# Fitting a helical minibinder to a MarR-family regulator

The site on this target, a MarR-family DNA-binding transcriptional regulator from Actinomycetes, poses a mixed chemical problem. Exposed hydrocarbon and aromatic side chains lie among charged and polar ones, so a binder has to cover the greasy parts without stranding polar groups that would otherwise be in water.

Target sequence: MRTSAGDALTELVLPAFELNGEFLAAAKDIAEPAGLTPAWWQVLGATLDEPLAVAEIARRVGLGLARQSVQRTADILVEKGWAEYVDNPKHRRAKFLKPTTAGRATLGKLKNDQHAWADAVGKEVGLEELEQVRESIARIVAASRRYRGDSAV

Starting 68-residue binder: DKDLELLKALLKELKKRGYPVDDEIAEKVIKYFKKLRRSFMANLEYAYETYGAEGALAYVAAIAEVFQ

Predicted starting complex, target first:
């Protein structure tokens, strides 16, 4: 039999999936007119500030993306002309992915639409409430990781 | 309804693999999908793009687990 706190945590599972799905649906609406999926946008965007190896992209975009999946996405982005591989002078087996001029232009368009969405939805919900939600999510994630034995790094 | 057919196939595959997805649980997942189709499919598509068929199965399994 679960405690009241355990029940309350369990009741967050479906709302958390719904929230994640809503964010992905919004990202899909923004990215699809440019021919990208949310995953392709995520990988391409990770390289905007500096060229990155696929392994580093996988680490930065989170635990949800396996290196093999990021490699496949990178190859697609290169094929479509949004990204290119460049040699890593320090490690000849690992190439860096960087956006092309076309890739940067596409990211700029998506950024503008993302900002419009974020501003509209954020205004409706409110800054204070959004900050509280973010803090609560971080605490839940950290507590679960401690229970499972993972170290926060 | 291609999305529903895909979901039914994923539920059948989970049952074949030994996950506890009887007809009652499957019906609850389908009802949830119909209520929140867009969010559900966005999650499913992302999981598939990220982890392939195993990702899609894991997502459906996580939803089914809530209805246990």
């Amino acid at each position: 039999m679960r405690t009241s706190a355990g029940d309350a945590l369990t009741e967050l599972v479906l709302p958390a999936f719904e929230l994640n799905g809503e964010f992905l649906a919004a990202a899909k609406d923004i990215a699809e007119p440019a021919g990208l999926t949310p995953a392709w946008w995520q990988v391409l965007g990770a390289t905007l500030d500096e060229p990155l190896a696929v392994a580093e992209i996988a680490r930065r975009v989170g635990l949800g993306l396996a290196r093999q999946s990021v490699q496949r996405t990178a190859d697609i982005l290169v094929e479509k002309g949004w990204a290119e591989y460049v040699d890593n002078p320090k490690h000849r087996r690992a190439k860096f992915l960087k956006p092309t001029t076309a890739g940067r232009a596409t990211l700029g368009k998506l950024k503008n639409d993302q900002h419009a969405w974020a501003d509209a939805v954020g205004k409706e919900v409110g800054l204070e409430e959004l900050e509280q939600v973010r803090e609560s999510i971080a605490r839940i994630v950290a507590a679960s990781r401690r229970y499972r034995g993972d170290s926060a790094v | 309804d291609k999305d529903l057919e895909l979901l039914k196939a994923l539920l059948k595959e989970l049952k074949k693999r030994g996950y506890p997805v009887d007809d009652e649980i499957a019906e609850k997942v389908i009802k949830y999908f119909k209520k929140l189709r867009r969010s559900f499919m966005a999650n499913l598509e992302y999981a598939y793009e990220t982890y392939g068929a195993e990702g899609a199965l894991a997502y459906v399994a996580a939803i089914a687990e809530v209805f246990q």

The binder meets the target through its second and third helices. All structures and outcomes here are computational, with each verdict coming from a prediction and none from an assay. Each trial is made on, and compared with, the best design so far, called the working design.

## The middle of helix 2

Trial 1 is E24D/L36T/S39A. Binder Glu24 has no lasting contact with the target, Leu36 rests on target Glu18, and Ser39 lies against target Gly21. The variant ranks far better and becomes the working design.

Asp24 stays out of the interface, Thr36 keeps the Glu18 contact, and Ala39 touches both Glu18 and Gly21. Binder Tyr32 gains a hydrogen bond to the backbone of target Leu14, while binder Ala42 loses touch with Gly21. A methyl group may suit the flat surface over a glycine better than a hydroxyl does, but the three replacements share the credit.

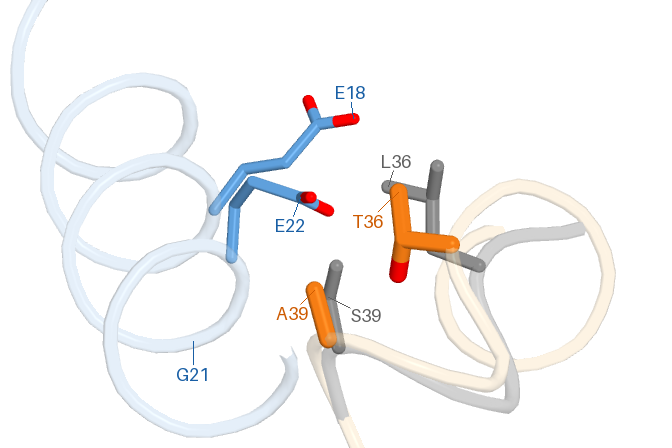
S39A and L36T near target Glu18, Gly21 and Glu22, with old side chains in gray, new ones in orange and target residues in blue. Dashes in these pictures mark polar contacts in a single prediction; a bond that most other predictions lack is treated as absent in the text.

Trial 2, A39L/A42K, changes the binder alanines that face target Glu18 and Gly21 (position 39) and Leu24 and Ala25 (position 42). It is a much poorer predicted binder, and the prediction finds no reliable way to dock it. Both alanines sit close to the target helix, so longer side chains probably hold the surfaces apart.

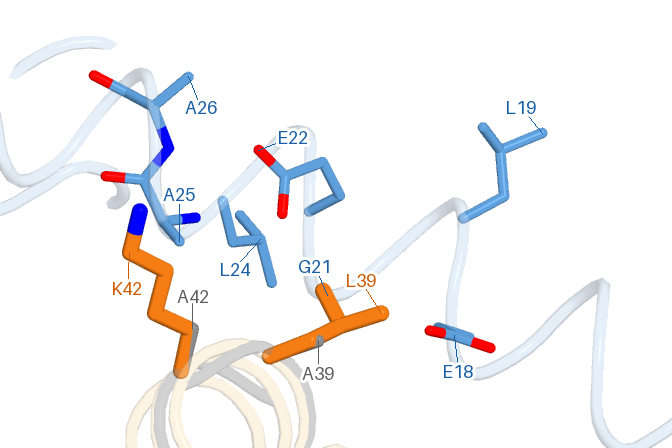
A39L and A42K, overlaid on the earlier design's pose, near target Glu18, Gly21, Leu24 and Ala25.

## The polar contacts of helix 2

Trial 3 combines R38M/E49P/I63E. Binder Arg38 forms a salt bridge with target Asp29, and Ile63 covers target Leu14 and Phe17. Binder Glu49 hydrogen-bonds to target Thr37 and Trp40, touches target Ala39, and has a backbone hydrogen bond to target Arg72.

The design ranks far worse, and its placement is uncertain. Each replacement is suspect: methionine cannot form the salt bridge, proline removes a carboxylate and strains a helix, and glutamate brings charge to a nonpolar patch.

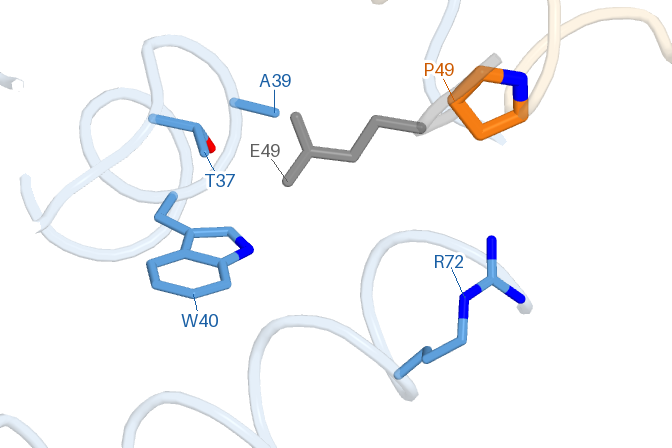
E49P, overlaid on the earlier design's pose, with target Thr37, Ala39, Trp40 and Arg72.

Trial 4 makes E49D alone, shortening the binder side chain that reaches target Thr37 and Trp40. The result is a poorer predicted binder. Asp49 makes neither hydrogen bond and has only a backbone bond to target Ser69, while binder Thr50 loses its own bond to that serine. Since the charge is unchanged, reach is the likely issue.

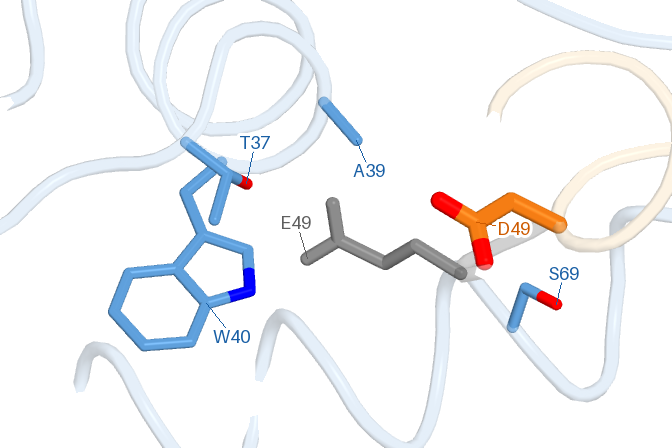
E49D with target Thr37, Ala39, Trp40 and Ser69.

In trial 5, T36I/N43A, binder Thr36 starts against target Glu18, and Asn43 hydrogen-bonds to target Asn20 and the backbone of Phe17 and Gly21. The variant ranks about level, so the working design stays.

Ile36 still touches Glu18, but Ala43 only grazes target Asn20, Gly21 and Leu24. Binder Tyr32 gains a bond to the Glu18 backbone, while binder Ala39 and Ile63 come away from Glu18 and Leu14, respectively. The asparagine's bonds may only repay the cost of shedding water, or isoleucine may offset their loss.

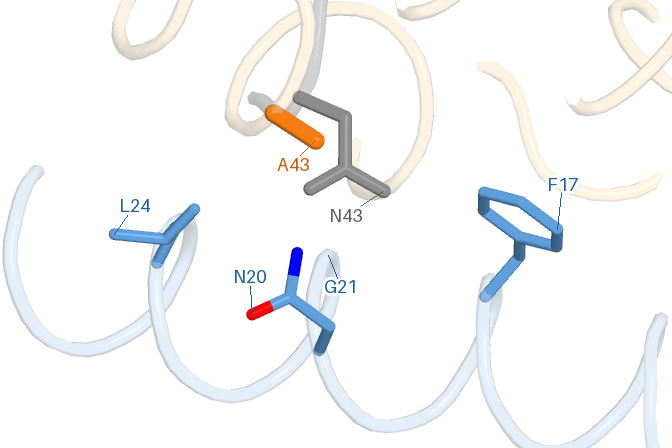
N43A with target Phe17, Asn20, Gly21 and Leu24.

## Around target Phe17, Glu18 and Lys28

Trial 6, A62K, replaces a helix 3 alanine that touches target Phe17. Predicted binding is essentially unchanged, and the replacement is not kept. Lys62 also touches the ring, presumably using its hydrocarbon stem while the charged tip stays in water.

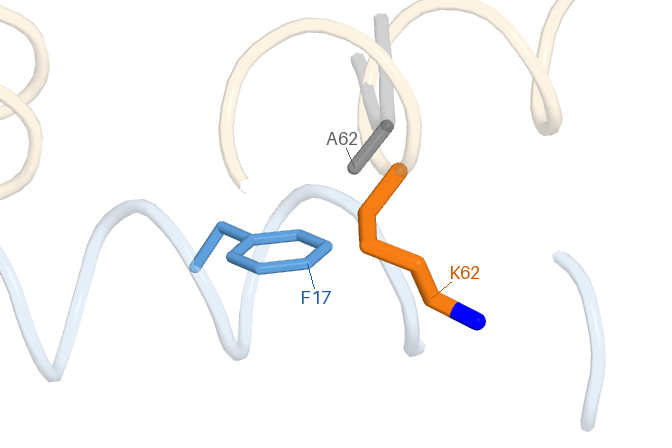
A62K beside target Phe17.

Trial 7 pairs T36N/E45K. Binder Thr36 contacts target Glu18, and binder Glu45 forms a salt bridge with target Lys28. This design ranks far worse, with no trustworthy docking arrangement. Turning an attractive charge pair into two facing lysines is a plausible cause, though asparagine, a poor helix former, may contribute.

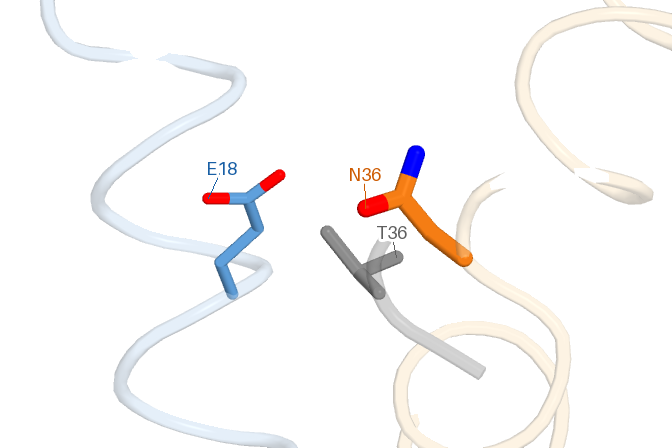
T36N beside target Glu18.

## Across from target Leu24

Trial 8 is A42V/Y46I. Binder Ala42 sits against target Leu24 and Ala25. Binder Tyr46 spans target Leu24, Pro38, Ala39 and Gln42, and hydrogen-bonds to the glutamine. The variant is a far poorer predicted binder, and its position on the target is unresolved. Isoleucine lacks tyrosine's reach and hydroxyl, and valine may crowd its neighbors.

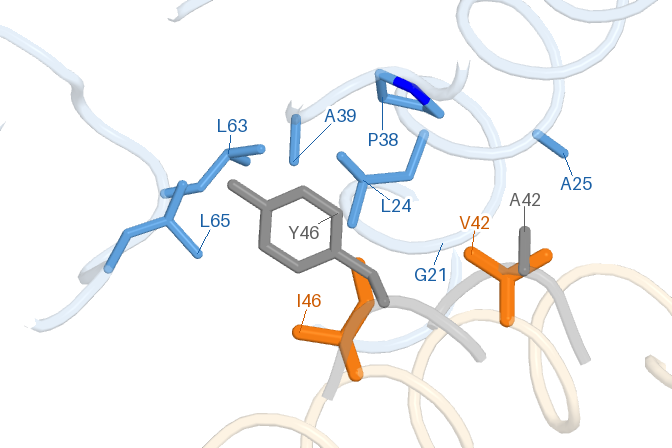
Y46I and A42V among target Gly21, Leu24, Ala25, Pro38 and Ala39.

Trial 9 tests A42I alone, at the same binder contact with target Leu24 and Ala25. It ranks far worse, again without a dependable placement. This single replacement suggests that there is too little room for a bulky, branched side chain, even a nonpolar one facing nonpolar partners.

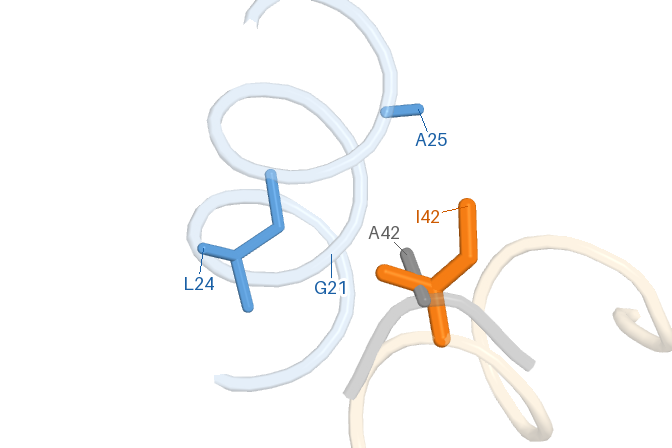
A42I with target Gly21, Leu24 and Ala25.

## The ends of the interface

Trial 10 makes P20N/F67Y. Binder Pro20 lies in a loop with no regular target contact, and Phe67, on helix 3, rests on target Leu14. The variant is a better predicted binder and takes over as the working design.

Asn20 remains clear of the target and Tyr67 keeps the Leu14 contact, so the contacts do not explain the gain. A hydroxyl may suit a partly exposed ring, or the loop change may help the fold.

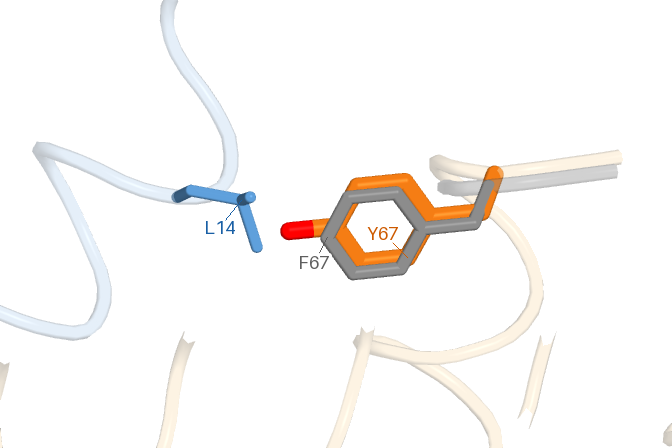
F67Y beside target Leu14.

Trial 11, T50S, removes a methyl group from a binder residue that touches target Leu65 and hydrogen-bonds through its backbone to target Ser69. The ranking stays about the same, and threonine is retained. Ser50 still touches Leu65, and its backbone now bonds to that of target Ala66. The methyl appears dispensable.

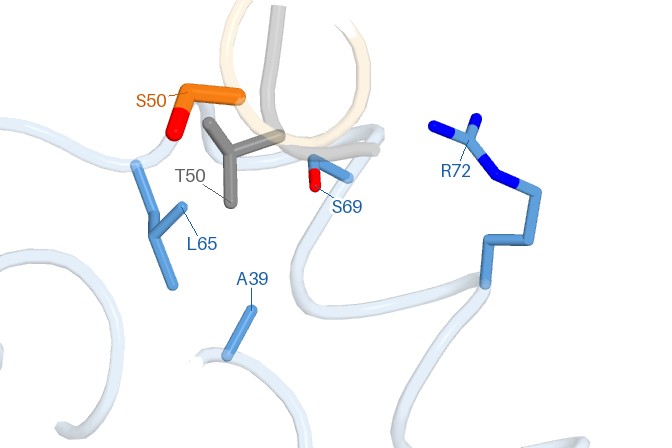
T50S with target Ala39, Leu65, Ser69 and Arg72.

Trial 12 is A42S/E49H, changing the binder alanine against target Leu24 and Ala25 and the glutamate bonded to target Thr37 and Trp40. It ranks far worse.

Ser42 keeps both contacts and adds target Gly21, and binder Arg38 gains contact with Ala25. His49, however, only brushes target Ser69 and Arg72, and binder Tyr46 leaves target Ala39. Losing the glutamate's hydrogen bonds probably matters, as in trial 4, though a hydroxyl at the close-fitting position 42 could add to the cost.

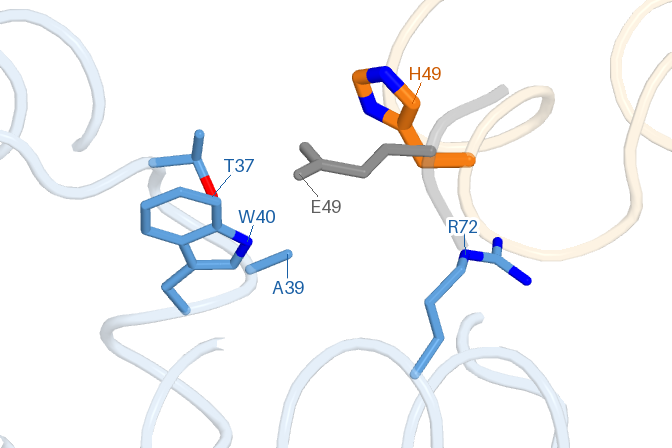
E49H with target Thr37, Ala39, Trp40 and Arg72.

## Around target Leu14 and the neighboring helix surface

Trial 13, Y32A, trims a binder tyrosine that lies on target Leu14 and hydrogen-bonds to its backbone. The result is a much poorer predicted binder. Ala32 makes no sustained contact with the target. Tyrosine apparently earns its place by covering the leucine, supplying a hydrogen bond, or both.

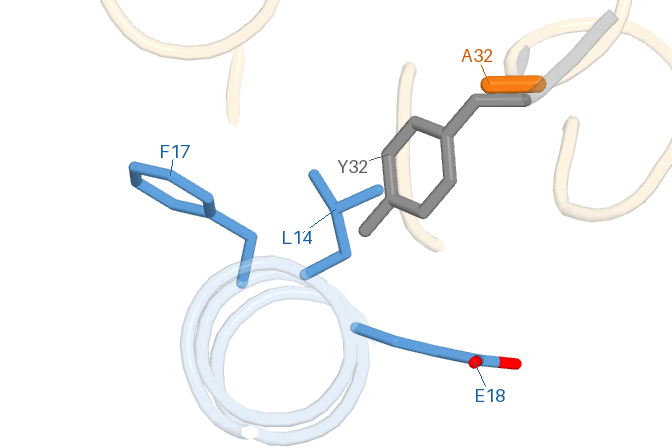
Y32A with target Leu14, Phe17 and Glu18.

Trial 14 combines Y32N/E49D/A62L. Binder Tyr32 holds target Leu14, Glu49 bonds to target Thr37 and Trp40, and Ala62 touches target Phe17. The combination ranks far worse.

Asn32 hardly reaches Leu14, Asp49 has no persistent partner, and Leu62 stays on Phe17. Shortening positions 32 and 49 was unfavorable in separate trials, so those are the likelier causes. The leucine's own effect is unknown.

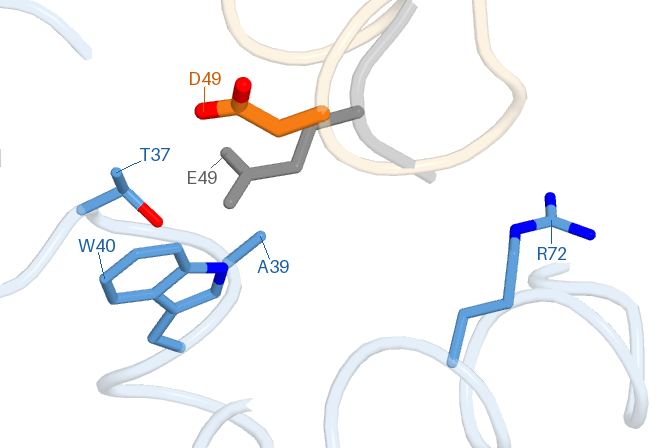
E49D with target Thr37, Ala39, Trp40 and Arg72.

In trial 15, A42G/Y67W, binder Ala42 begins against target Leu24 and Ala25, and Tyr67 against target Leu14. The variant ranks worse. Gly42 makes only glancing contact with target Gly21 and Leu24, while Trp67 remains on Leu14. Glycine may leave a gap and loosen the helix, but the larger ring could also be responsible.

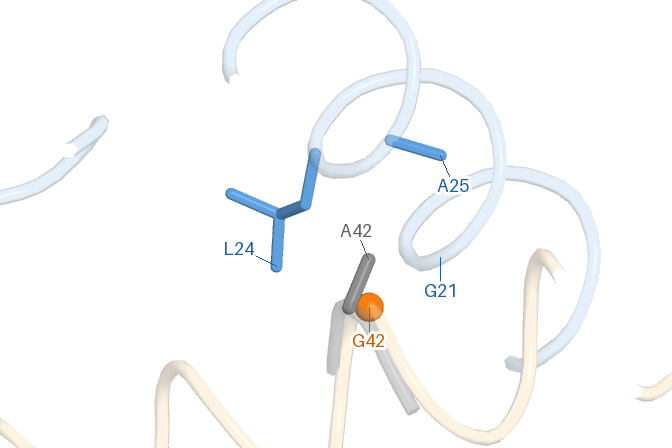
A42G with target Gly21, Leu24 and Ala25.

Trial 16 is Y59W, at a binder tyrosine lying against target Phe17. It is a poorer predicted binder. Trp59 touches the same residue, so the contacts offer no clear explanation. The larger ring finds no new partner and may fit less comfortably.

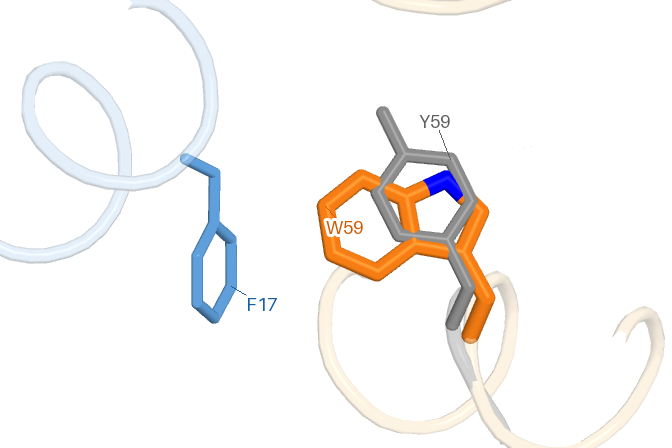
Y59W beside target Phe17.

Trial 17, A39S/Y67L, alters the binder alanine over target Glu18 and Gly21 and the tyrosine on target Leu14. This one ranks far worse.

Both new residues keep those partners, and binder Tyr46 gains target Leu63. However, binder Tyr59 comes off Phe17 and Ile63 comes off Leu14, suggesting that helix 3 sits less snugly. The result fits the preference for alanine at 39 suggested by trial 1, but neither trial isolates it.

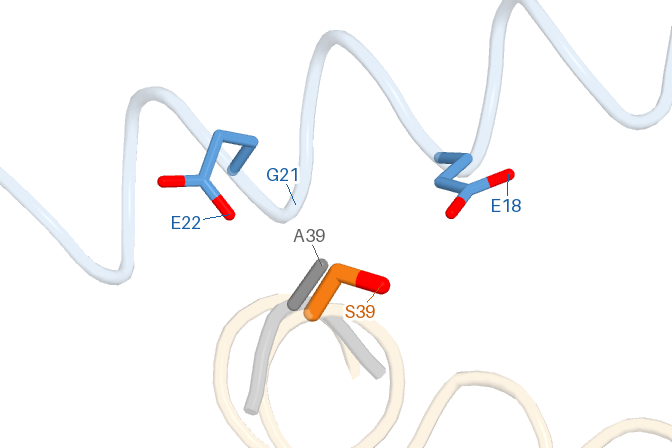
A39S with target Glu18, Gly21 and Glu22.

## Facing the target loop at Leu63 and Leu65

Trial 18, Y51G, removes a binder ring that touches target Leu63 and Leu65. The variant ranks better and becomes the working design. Gly51 has no stable target contact, so the gain does not come from new contacts at this position. The ring may have been crowding the loop, or glycine may suit the backbone turn at the end of helix 2.

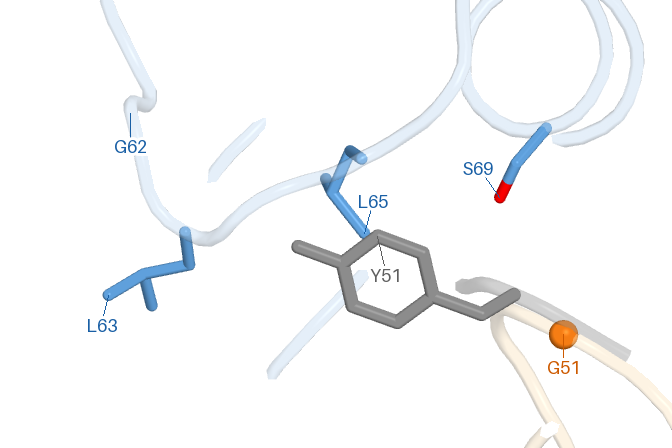
Y51G with target Gly62, Leu63, Leu65 and Ser69.

Trial 19 pairs A39V/T50I. Binder Ala39 faces target Glu18 and Gly21, while Thr50 touches target Leu65 and bonds through its backbone to target Ser69. It is a far poorer predicted binder.

Val39 keeps its partners, but Ile50 moves to target Ala39 and Val61, and binder Gly52 takes up a backbone bond to Ser69. Binder Tyr32 loses its hydrogen bond to Leu14, Thr36 leaves Glu18, and Tyr46 leaves Leu65. Added bulk at either position may have shifted the whole helix.

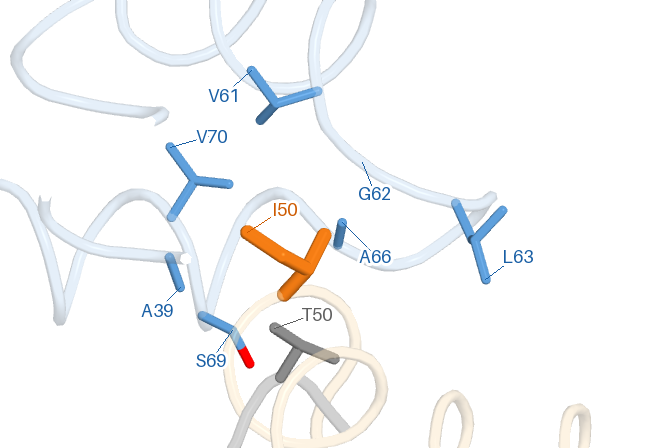
T50I with target Ala39, Val61, Leu63, Ala66 and Ser69.

## What the target wants from a binder

The best design overall comes from trial 18 and carries P20N/E24D/L36T/S39A/Y51G/F67Y. It ranks far better than the start, and its interface is predicted with confidence.

Final sequence: DKDLELLKALLKELKKRGYNVDDDIAEKVIKYFKKTRRAFMANLEYAYETGGAEGALAYVAAIAEVYQ

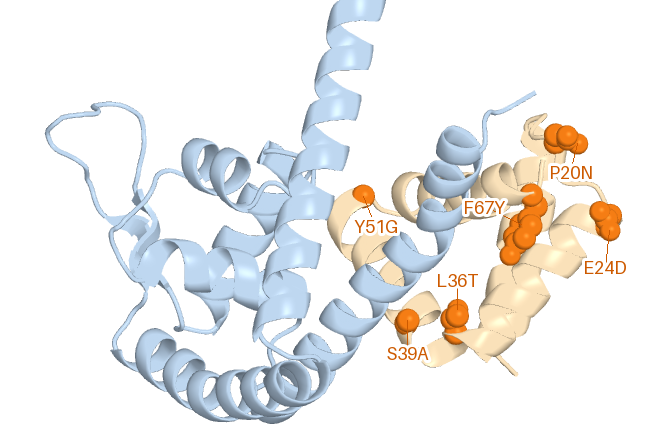
The final complex, with the target in pale blue, the binder in pale orange and side chains that differ from the start as orange spheres.

The predictions favor small side chains where the helices approach most closely. Alanine is the best-supported choice at binder position 42, opposite target Leu24 and Ala25, and probably at 39, opposite Gly21, although that evidence comes only from combined replacements.

Around this center, they favor side chains long enough to reach specific partners, most clearly binder Tyr32 for target Leu14 and binder Glu49 for target Thr37 and Trp40. Binder Tyr46 and the salt bridges from Arg38 to target Asp29 and Glu45 to target Lys28 also look worth keeping, though none was tested alone.

On helix 3, the modelled interface covers target Val13, Leu14 and Phe17 with binder Tyr59, Ala62, Ile63, Val66 and Tyr67. Binder position 62 tolerates lysine and 50 tolerates serine, Asn43 may be replaceable, and 51 ranks better as glycine than as tyrosine.

The predictions argue against bulk at binder position 42 and probably 39, shortened side chains at 32 and 49, and tryptophan at 59. More tentatively, they also disfavor a positive charge facing target Lys28 and a carboxylate on the Leu14 and Phe17 patch.